How a nanobody meets a PEGA domain protein

Our target is a PEGA domain-containing protein from Gammaproteobacteria, possibly a single domain of a longer protein. Here is the target sequence: MLNRLLTNLRVIALISTCLTLTACGAHYGAARFVSDPPGAEVINLDDGTVIGTTPVTMFWKDSTGTRQMVPIRLKKAGYYEKVSSFWLSMRHTSEKQALENAQVVEVSMQKKGE

Where does a binder take hold of it? The site lies mostly on strands. One stretch runs from K82 to W87, another covers Q103, V104, V105 and V107, and M69, V70, P71 and R73 add a third patch. Two loop residues, L45 and D46, sit at the margin. Much of this surface is greasy, with valines, a methionine and two large aromatics, but serines S84 and S85 interrupt it, and K82, R73 and D46 bring charge.

The binder is a nanobody, a single antibody domain that reaches its target with three loops, CDR1, CDR2 and CDR3. Its residues are counted straight along the chain, not by an antibody scheme. This is the starting sequence: QVQLVESGGGLVQAGDSLRLSCAASGRTFSDYYMGWFRQALGKEREFVAVISSSGRFTYYTDSVKGRFTISRDNAKNTVYLQMNSLKPEDTAVYYCARLKPKDLLDLTTDESYDYWGQGTQVTVSS

In silico complex, binder last:
Amino acid sequence: MLNRLLTNLRVIALISTCLTLTACGAHYGAARFVSDPPGAEVINLDDGTVIGTTPVTMFWKDSTGTRQMVPIRLKKAGYYEKVSSFWLSMRHTSEKQALENAQVVEVSMQKKGE
Amino acid sequence: QVQLVESGGGLVQAGDSLRLSCAASGRTFSDYYMGWFRQALGKEREFVAVISSSGRFTYYTDSVKGRFTISRDNAKNTVYLQMNSLKPEDTAVYYCARLKPKDLLDLTTDESYDYWGQGTQVTVSS
Repeated sequence: MLNRLLTNLRVIALISTCLTLTACGAHYGAARFVSDPPGAEVINLDDGTVIGTTPVTMFWKDSTGTRQMVPIRLKKAGYYEKVSSFWLSMRHTSEKQALENAQVVEVSMQKKGE
Repeated sequence: QVQLVESGGGLVQAGDSLRLSCAASGRTFSDYYMGWFRQALGKEREFVAVISSSGRFTYYTDSVKGRFTISRDNAKNTVYLQMNSLKPEDTAVYYCARLKPKDLLDLTTDESYDYWGQGTQVTVSS
């Protein structure tokens, strides 16, 4: 009985160690950008990457963080541009998992001359 | 509790340079985006510049782009605004501010910021 309990504690500790090692690996997050009206170009201002035109989904990979603030620009002809930031959750362990659970970022656009 | 104290303002001539500093007290300065705003006499407070927590992202209002540079030193809990080629229209009280720790914020409106300094006067004579 004691040997079985000690064996179970060692296995639990080993599993915990493996989990902490994988938690120090790559972290993923994803966001789906939606605007009103749709058709706004989304730019990641941290690195200048053109993400795409709303509605559009993007993923991020980071080796250390569990959250990051992402600065973005939305541009659409006839509308004032929006420069905003949002908190991206970096909780996923793969690109596929992140994309399947993308957080929604909704931005309302203001038409020029109104 | 966070306190922000601006310094380095003064009276200068057009074409001169001036460097503003914003000393932050409190913990976790390095976790926050920081901004500079200014308010000219009789006008609304307006956005000037913002810098990300790491310093990698910066953004400027069009009228100062290419002339002003925002920077930070997280070891000293300080944000800087280097102002070159100053013009009379740059005359204002300059405020340092900290971005709220909220989801989705417009970086260019003062409503997105929760702590403000008392301001430092910059006067540019022709």

In the starting model, Y33 in CDR1 and L99 in CDR3 both rest against the target's M69. In CDR2, F57 covers L45 and P71, while Y59 lies on V83 and hydrogen-bonds to E81. Further along CDR3, L104 sits against V105, and the backbones of L105 and L107 hydrogen-bond with those of S85 and V83. Everything that follows, structures and outcomes alike, is computed at the binding interface, not measured. We change the protein step by step, and keep a substitution only when the prediction improves.

Would Y33V strengthen how the binder grips the target? No, the predicted grip is weaker, so Y33 stays. This CDR1 position faces M69, and valine still touches that methionine. Elsewhere, however, the model loses the Y59 bond to E81 and the L105 backbone bond to S85, while S54, R56 and D103 pick up new contacts. A likely reason for the drop is size: valine is smaller than tyrosine and has no aromatic ring to lay on the methionine.

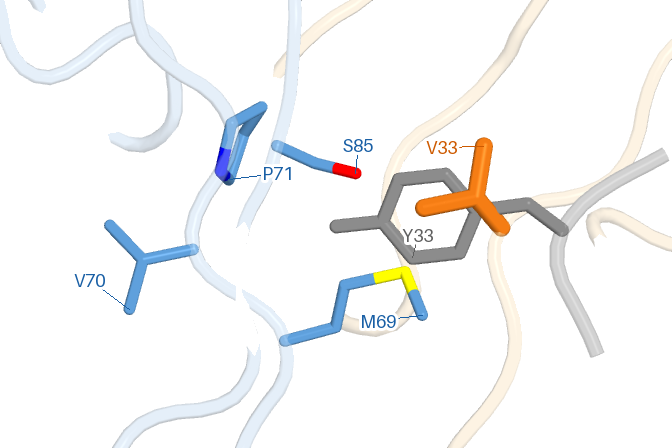
Y33V in close-up, with the old side chain in gray, the new one in orange and the target's M69, V70, P71 and S85 in blue. Dashes in these pictures mark polar contacts in a single prediction; the text goes by what most predictions agree on, which may be fewer bonds.

Could you kindly advise me whether L104Y together with L105N weakens or strengthens the grip on the target? It strengthens it, by a large predicted margin, and both substitutions join the parent sequence. These neighbors sit in the middle of CDR3. L104 touched only V105; Y104 lies across S84, V105 and V107 and hydrogen-bonds to S84. N105 keeps the backbone bond with S85 that L105 already had. Tyrosine plausibly suits this mixed patch because it offers both a ring for the valines and a hydroxyl for the serine. Still, the two changes arrive together, so neither can claim the gain alone.

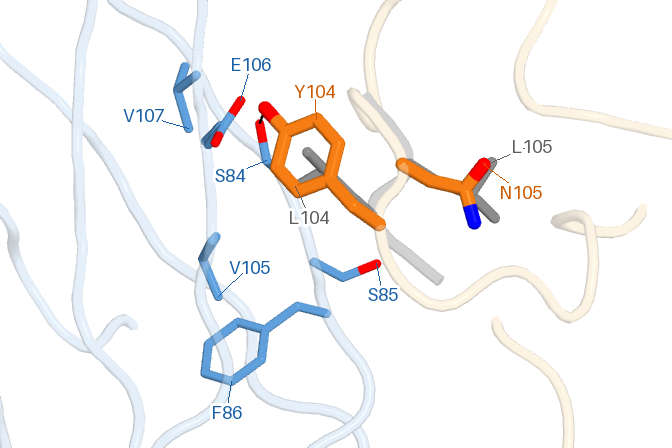
L104Y and L105N beside the target's S84, S85, F86, V105, E106 and V107.

Would ordering D103Y give us a better binder than the one we have now? Yes, a better binder is predicted, and Y103 is carried forward. D103, next door in CDR3, met W87 only through a backbone-to-backbone hydrogen bond. Y103 keeps that bond, adds its ring against W87, and uses its side chain to hydrogen-bond to the backbone of V104. An aromatic residue probably fits better than a charged one beside a tryptophan.

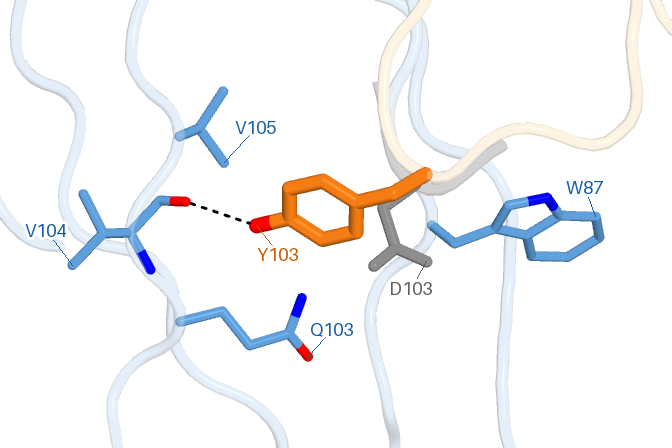
D103Y beside the target's W87, Q103, V104 and V105.

After Y59P, would the binder attach to the target better than before? No, it is expected to attach far less well, and Y59 remains. In CDR2, this tyrosine lies on V83 and hydrogen-bonds to E81. With proline there, the model no longer places the residue reliably, so we cannot read its new contacts. We can infer that a small, rigid side chain without a ring or a polar group is a poor replacement.

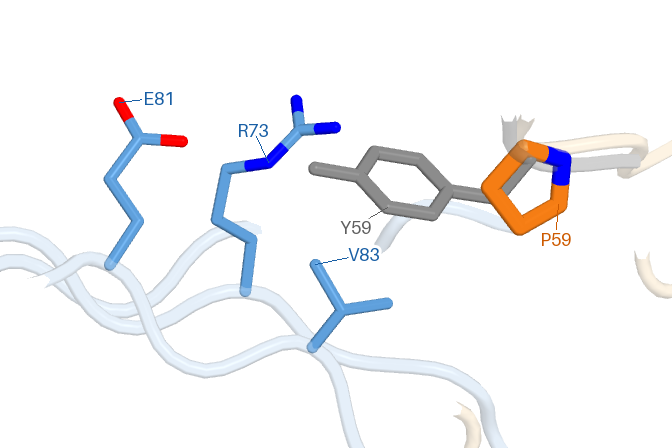
Y59P beside the target's R73, E81 and V83.

True or false: with L99R, the binder no longer binds the target as well as the parent sequence. True, the prediction is plainly worse, and L99 stays. Yet look at the contacts! At the start of CDR3, R99 still touches M69 and gains hydrogen bonds to S85, both to its side chain and to its backbone. Y104 and D106 also reach F86 and K82. The contact list does not explain the loss; one possibility is the cost of stripping water from a charged arginine in a greasy spot.

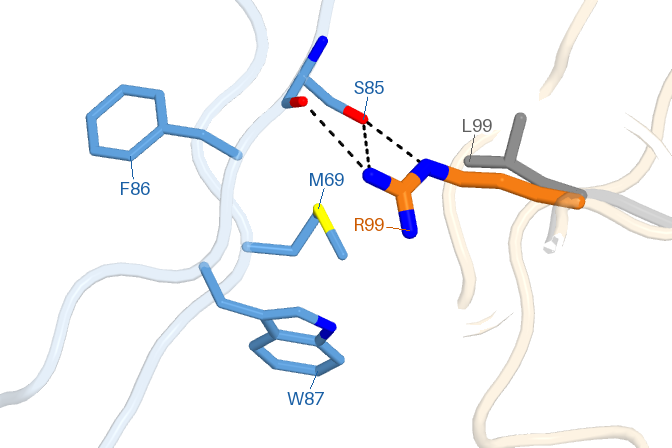
L99R beside the target's M69, S85, F86 and W87.

Does L107E do anything to binding at all? Yes, it is predicted to weaken it severely, so the parent sequence keeps L107. That leucine, late in CDR3, nestles against V83, S84 and S85 while its backbone bonds to that of V83. The model cannot settle E107 into a dependable position. Glutamate is charged where leucine is greasy, which probably makes it a poor partner for V83.

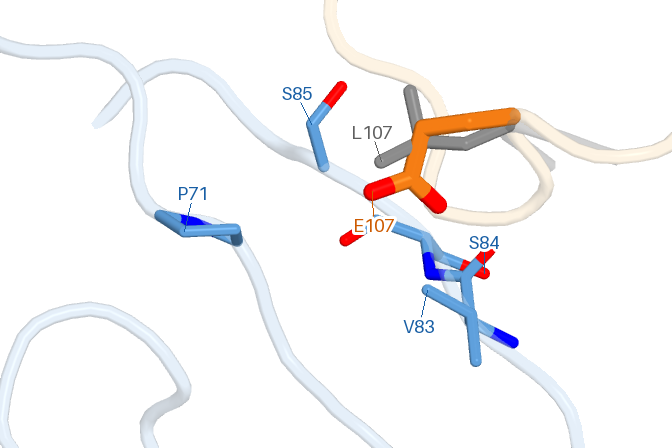
L107E, laid onto the earlier design's pose, beside the target's P71, V83, S84 and S85.

Would Y33R combined with Y104D strengthen how the binder grips the target? No, the modelled grip becomes much weaker, and both tyrosines stay. In the parent sequence, Y33 rests on M69 and hydrogen-bonds to its backbone, while Y104 covers S84, V105 and V107 and bonds to S84. Neither replacement is placed with confidence. Both swap an aromatic ring for a charge, which seems ill suited to methionine and valine, but this double mutant cannot tell us which swap does more harm.

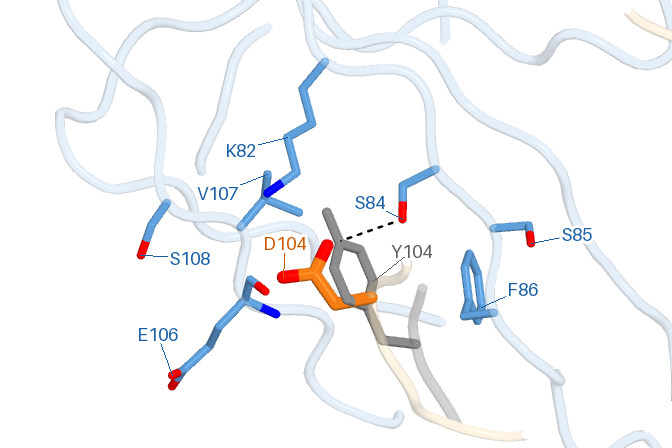
Y104D beside the target's K82, S84, S85, F86, E106, V107 and S108.

Could you tell me whether Y33V with Y103D weakens or strengthens the grip? It weakens it, and by a large predicted margin, so neither is kept. V33 still touches M69 but loses the hydrogen bond to its backbone. D103, the residue we started with, keeps only its backbone bond to W87; the ring contact and the bond to V104 vanish. L99 also leaves M69, and K65 comes close to R73, which has the same charge. Losing two aromatic side chains at once is the likeliest reading, with the shares undivided.

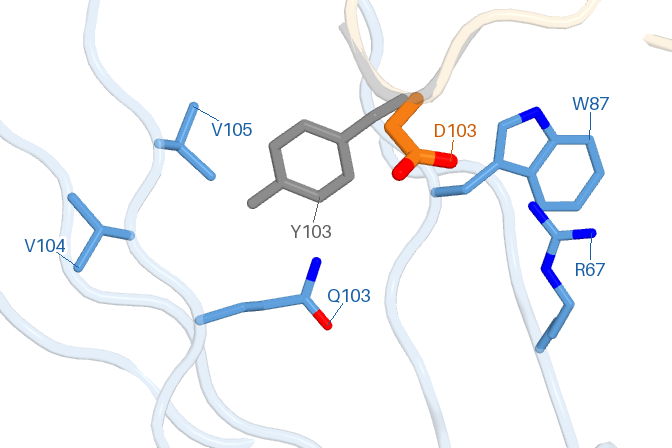
Y103D beside the target's R67, W87, Q103, V104 and V105.

Would ordering Y59H give us a better binder than the parent sequence? Yes, a better one is predicted, and H59 is carried forward. Here we are back in CDR2, where proline failed. Histidine gives up the hydrogen bond to E81 but still lies on V83. The contacts show a loss and no gain, so they do not explain the improvement. They do suggest that the E81 bond is dispensable, and that a ring over V83 may be enough.

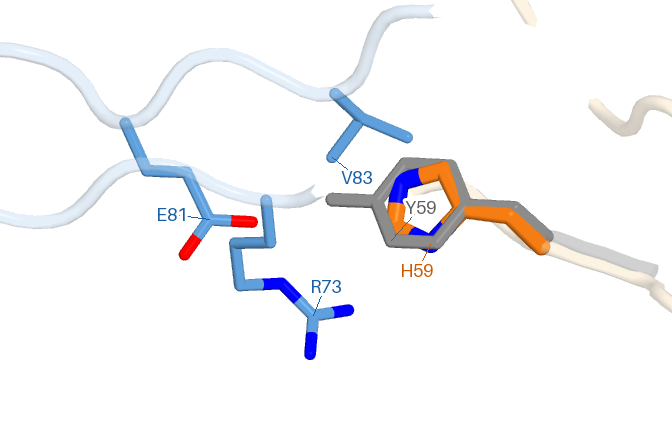
Y59H beside the target's R73, E81 and V83.

Could you be kind and say whether, after Y104Q, the binder attaches better than before? No, it is expected to attach far less well, and Y104 stays. This mutant changes position 104 alone. Tyrosine there covers S84, V105 and V107 and bonds to S84, whereas glutamine has no trustworthy placement in the model. Glutamine is polar, like tyrosine's hydroxyl, but it has no aromatic ring, and that ring is probably what the valines miss.

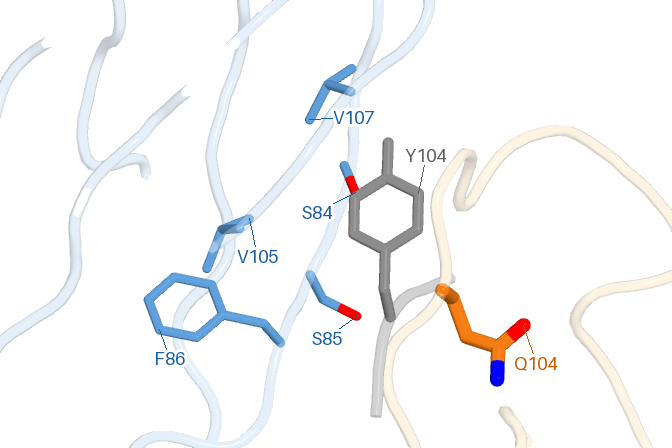
Y104Q beside the target's S84, S85, F86, V105 and V107.

True or false: with P101K, the binder no longer binds the target as well as the parent sequence. True, binding is predicted to be worse, and P101 stays. The proline, in CDR3, only grazes W87. Lysine lies more fully against that tryptophan, but Y103 loses its own contact with it. The mutant seems to trade an aromatic partner for a flexible, charged one, which would be a poor exchange.

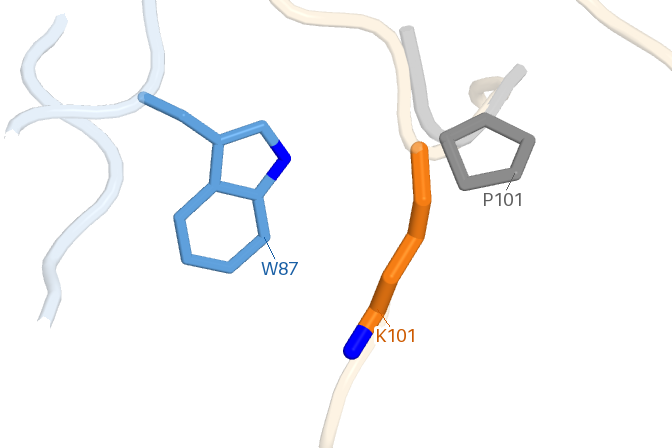
P101K beside the target's W87.

Does Y33F do anything to binding at all? Yes, it is predicted to weaken it greatly, so Y33 remains. Is that surprising? Phenylalanine keeps the ring and touches more of the target: M69, P71 and S85. But in CDR3, the K102 backbone loses its hydrogen bond to W87, and Y103 loses its bond to Q103. The only group removed is the hydroxyl, so a polar ring appears to matter here, though the contacts do not show why the penalty is so large.

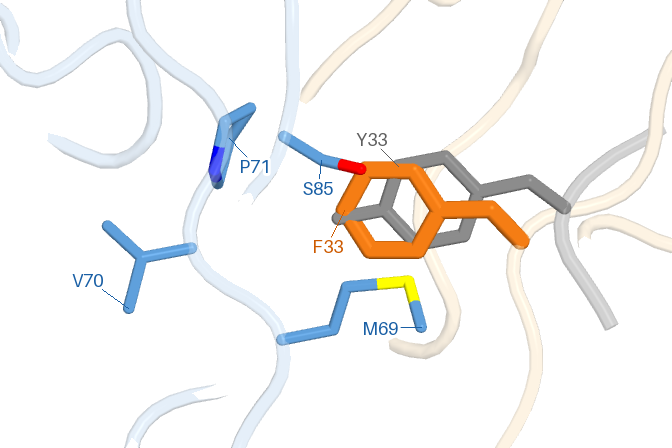
Y33F beside the target's M69, V70, P71 and S85.

Would Y103W strengthen how the binder grips the target? No, the computed grip is weaker, and Y103 stays. Tyrosine here lies on W87 and hydrogen-bonds to Q103 and to the backbone of V104. Tryptophan keeps the backbone bond with W87 but shifts its ring to F86 and V105, and both side-chain bonds disappear. A bigger ring apparently does not make up for the lost hydroxyl.

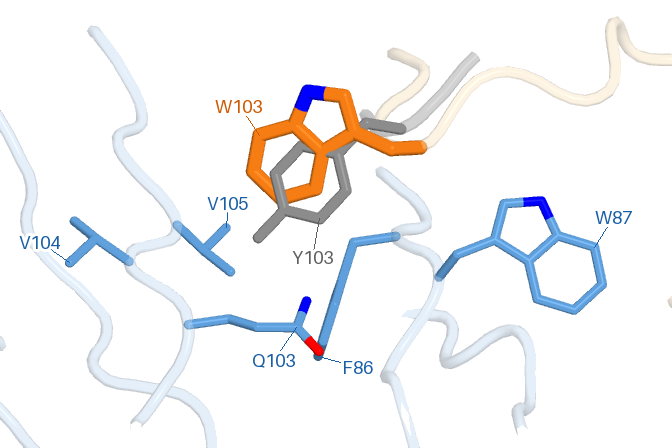
Y103W beside the target's F86, W87, Q103, V104 and V105.

Could you advise me whether F57Y plus K102P weakens or strengthens the grip? It weakens it, with a large predicted loss, and neither is kept. F57, in CDR2, covers L45 and P71; K102, in CDR3, uses its backbone to hydrogen-bond to W87. Neither new residue is modelled reliably. Proline's rigid ring may disturb a backbone contact, while tyrosine brings a polar group to a greasy patch, but the pair leaves the blame unassigned.

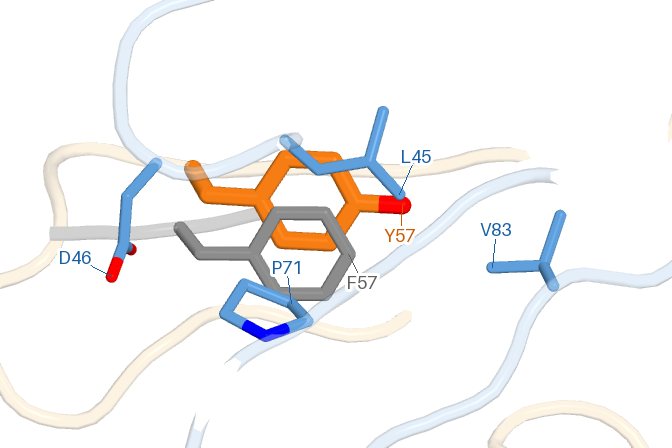
F57Y beside the target's L45, D46, P71 and V83.

Would ordering D106H with T108N give us a better binder? No, a much worse one is predicted, and the parent sequence stands. In CDR3, D106 forms a salt bridge with K82. H106 rests on K82 instead and hydrogen-bonds to S84, while position 108 only brushes V83 before and after. Losing the negative charge opposite lysine is a reasonable suspect, though T108N is not tested separately.

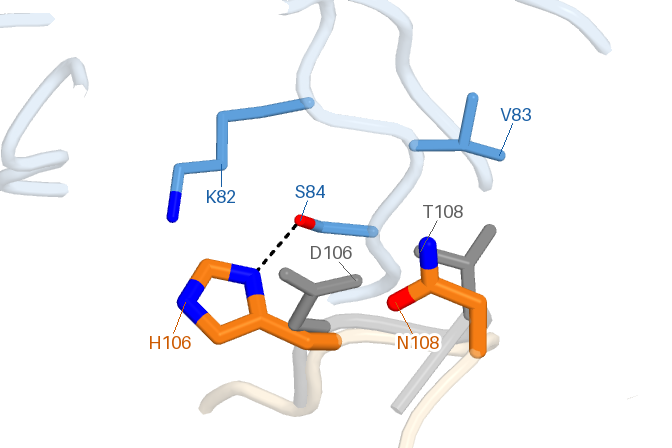
D106H and T108N beside the target's K82, V83 and S84.

After R56Y, does the binder attach to the target better than before? No, it is expected to attach far less well, and R56 stays. This CDR2 arginine makes only slight contact with D46, and tyrosine lies against it more fully. More contact, then, but a worse prediction, which the contacts leave unexplained. One guess is that arginine's positive charge is useful near an aspartate.

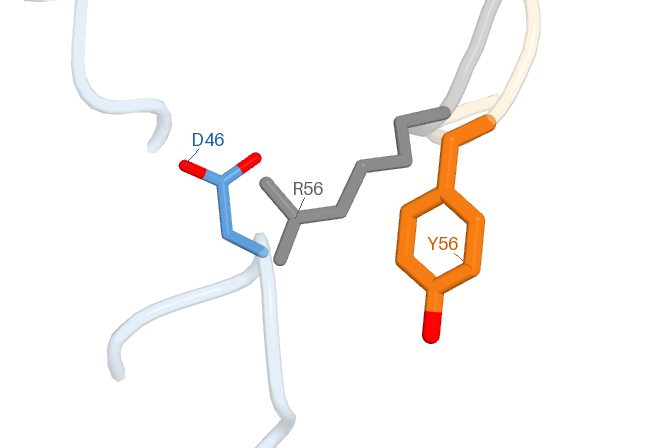
R56Y beside the target's D46.

So where do we finish? The best design overall carries L104Y, L105N, D103Y and Y59H, and is predicted to bind far better than the start. This is the final sequence: QVQLVESGGGLVQAGDSLRLSCAASGRTFSDYYMGWFRQALGKEREFVAVISSSGRFTHYTDSVKGRFTISRDNAKNTVYLQMNSLKPEDTAVYYCARLKPKYYNDLTTDESYDYWGQGTQVTVSS

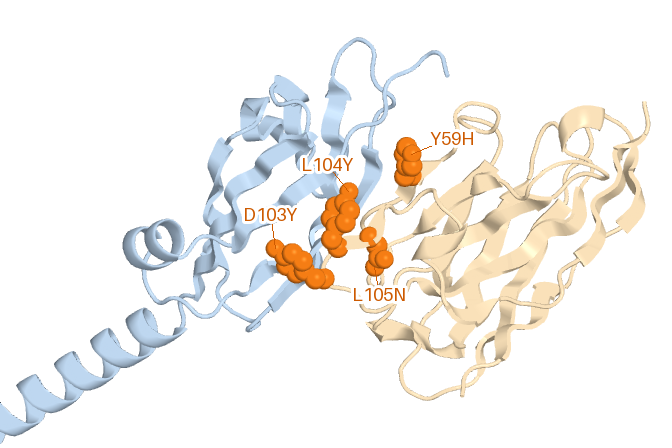
The whole final complex, with the target in pale blue, the binder in pale orange and the side chains that differ from the start as orange spheres.

What, then, does this target want from a binder? The predictions favor a CDR3 that lines up with the target's strands through backbone hydrogen bonds to V83, S85 and W87, and fills the space between with well-chosen side chains. Positions 103 and 104 want tyrosine, a ring with a hydroxyl. At 103, aspartate and tryptophan both do worse; at 104, glutamine fails alone and aspartate fails in a pair. Position 107 favors greasy leucine over glutamate, and 99 favors leucine over arginine, even when arginine finds new bonds.

Position 33 favors tyrosine over valine and even phenylalanine, so both ring and hydroxyl seem to count. At 59, histidine is best, tyrosine is acceptable and proline is to be avoided. Keeping P101 and R56 is also favored, though the reason is less clear for R56. For F57, K102, D106 and T108, the evidence comes only from paired changes, so retaining them is the cautious choice; D106 has the clearest rationale, its charge opposite K82.

What should we avoid? Charged side chains against the greasy patches, proline at 59, and the habit of counting contacts: several mutants here gain contacts and are still predicted to bind less well.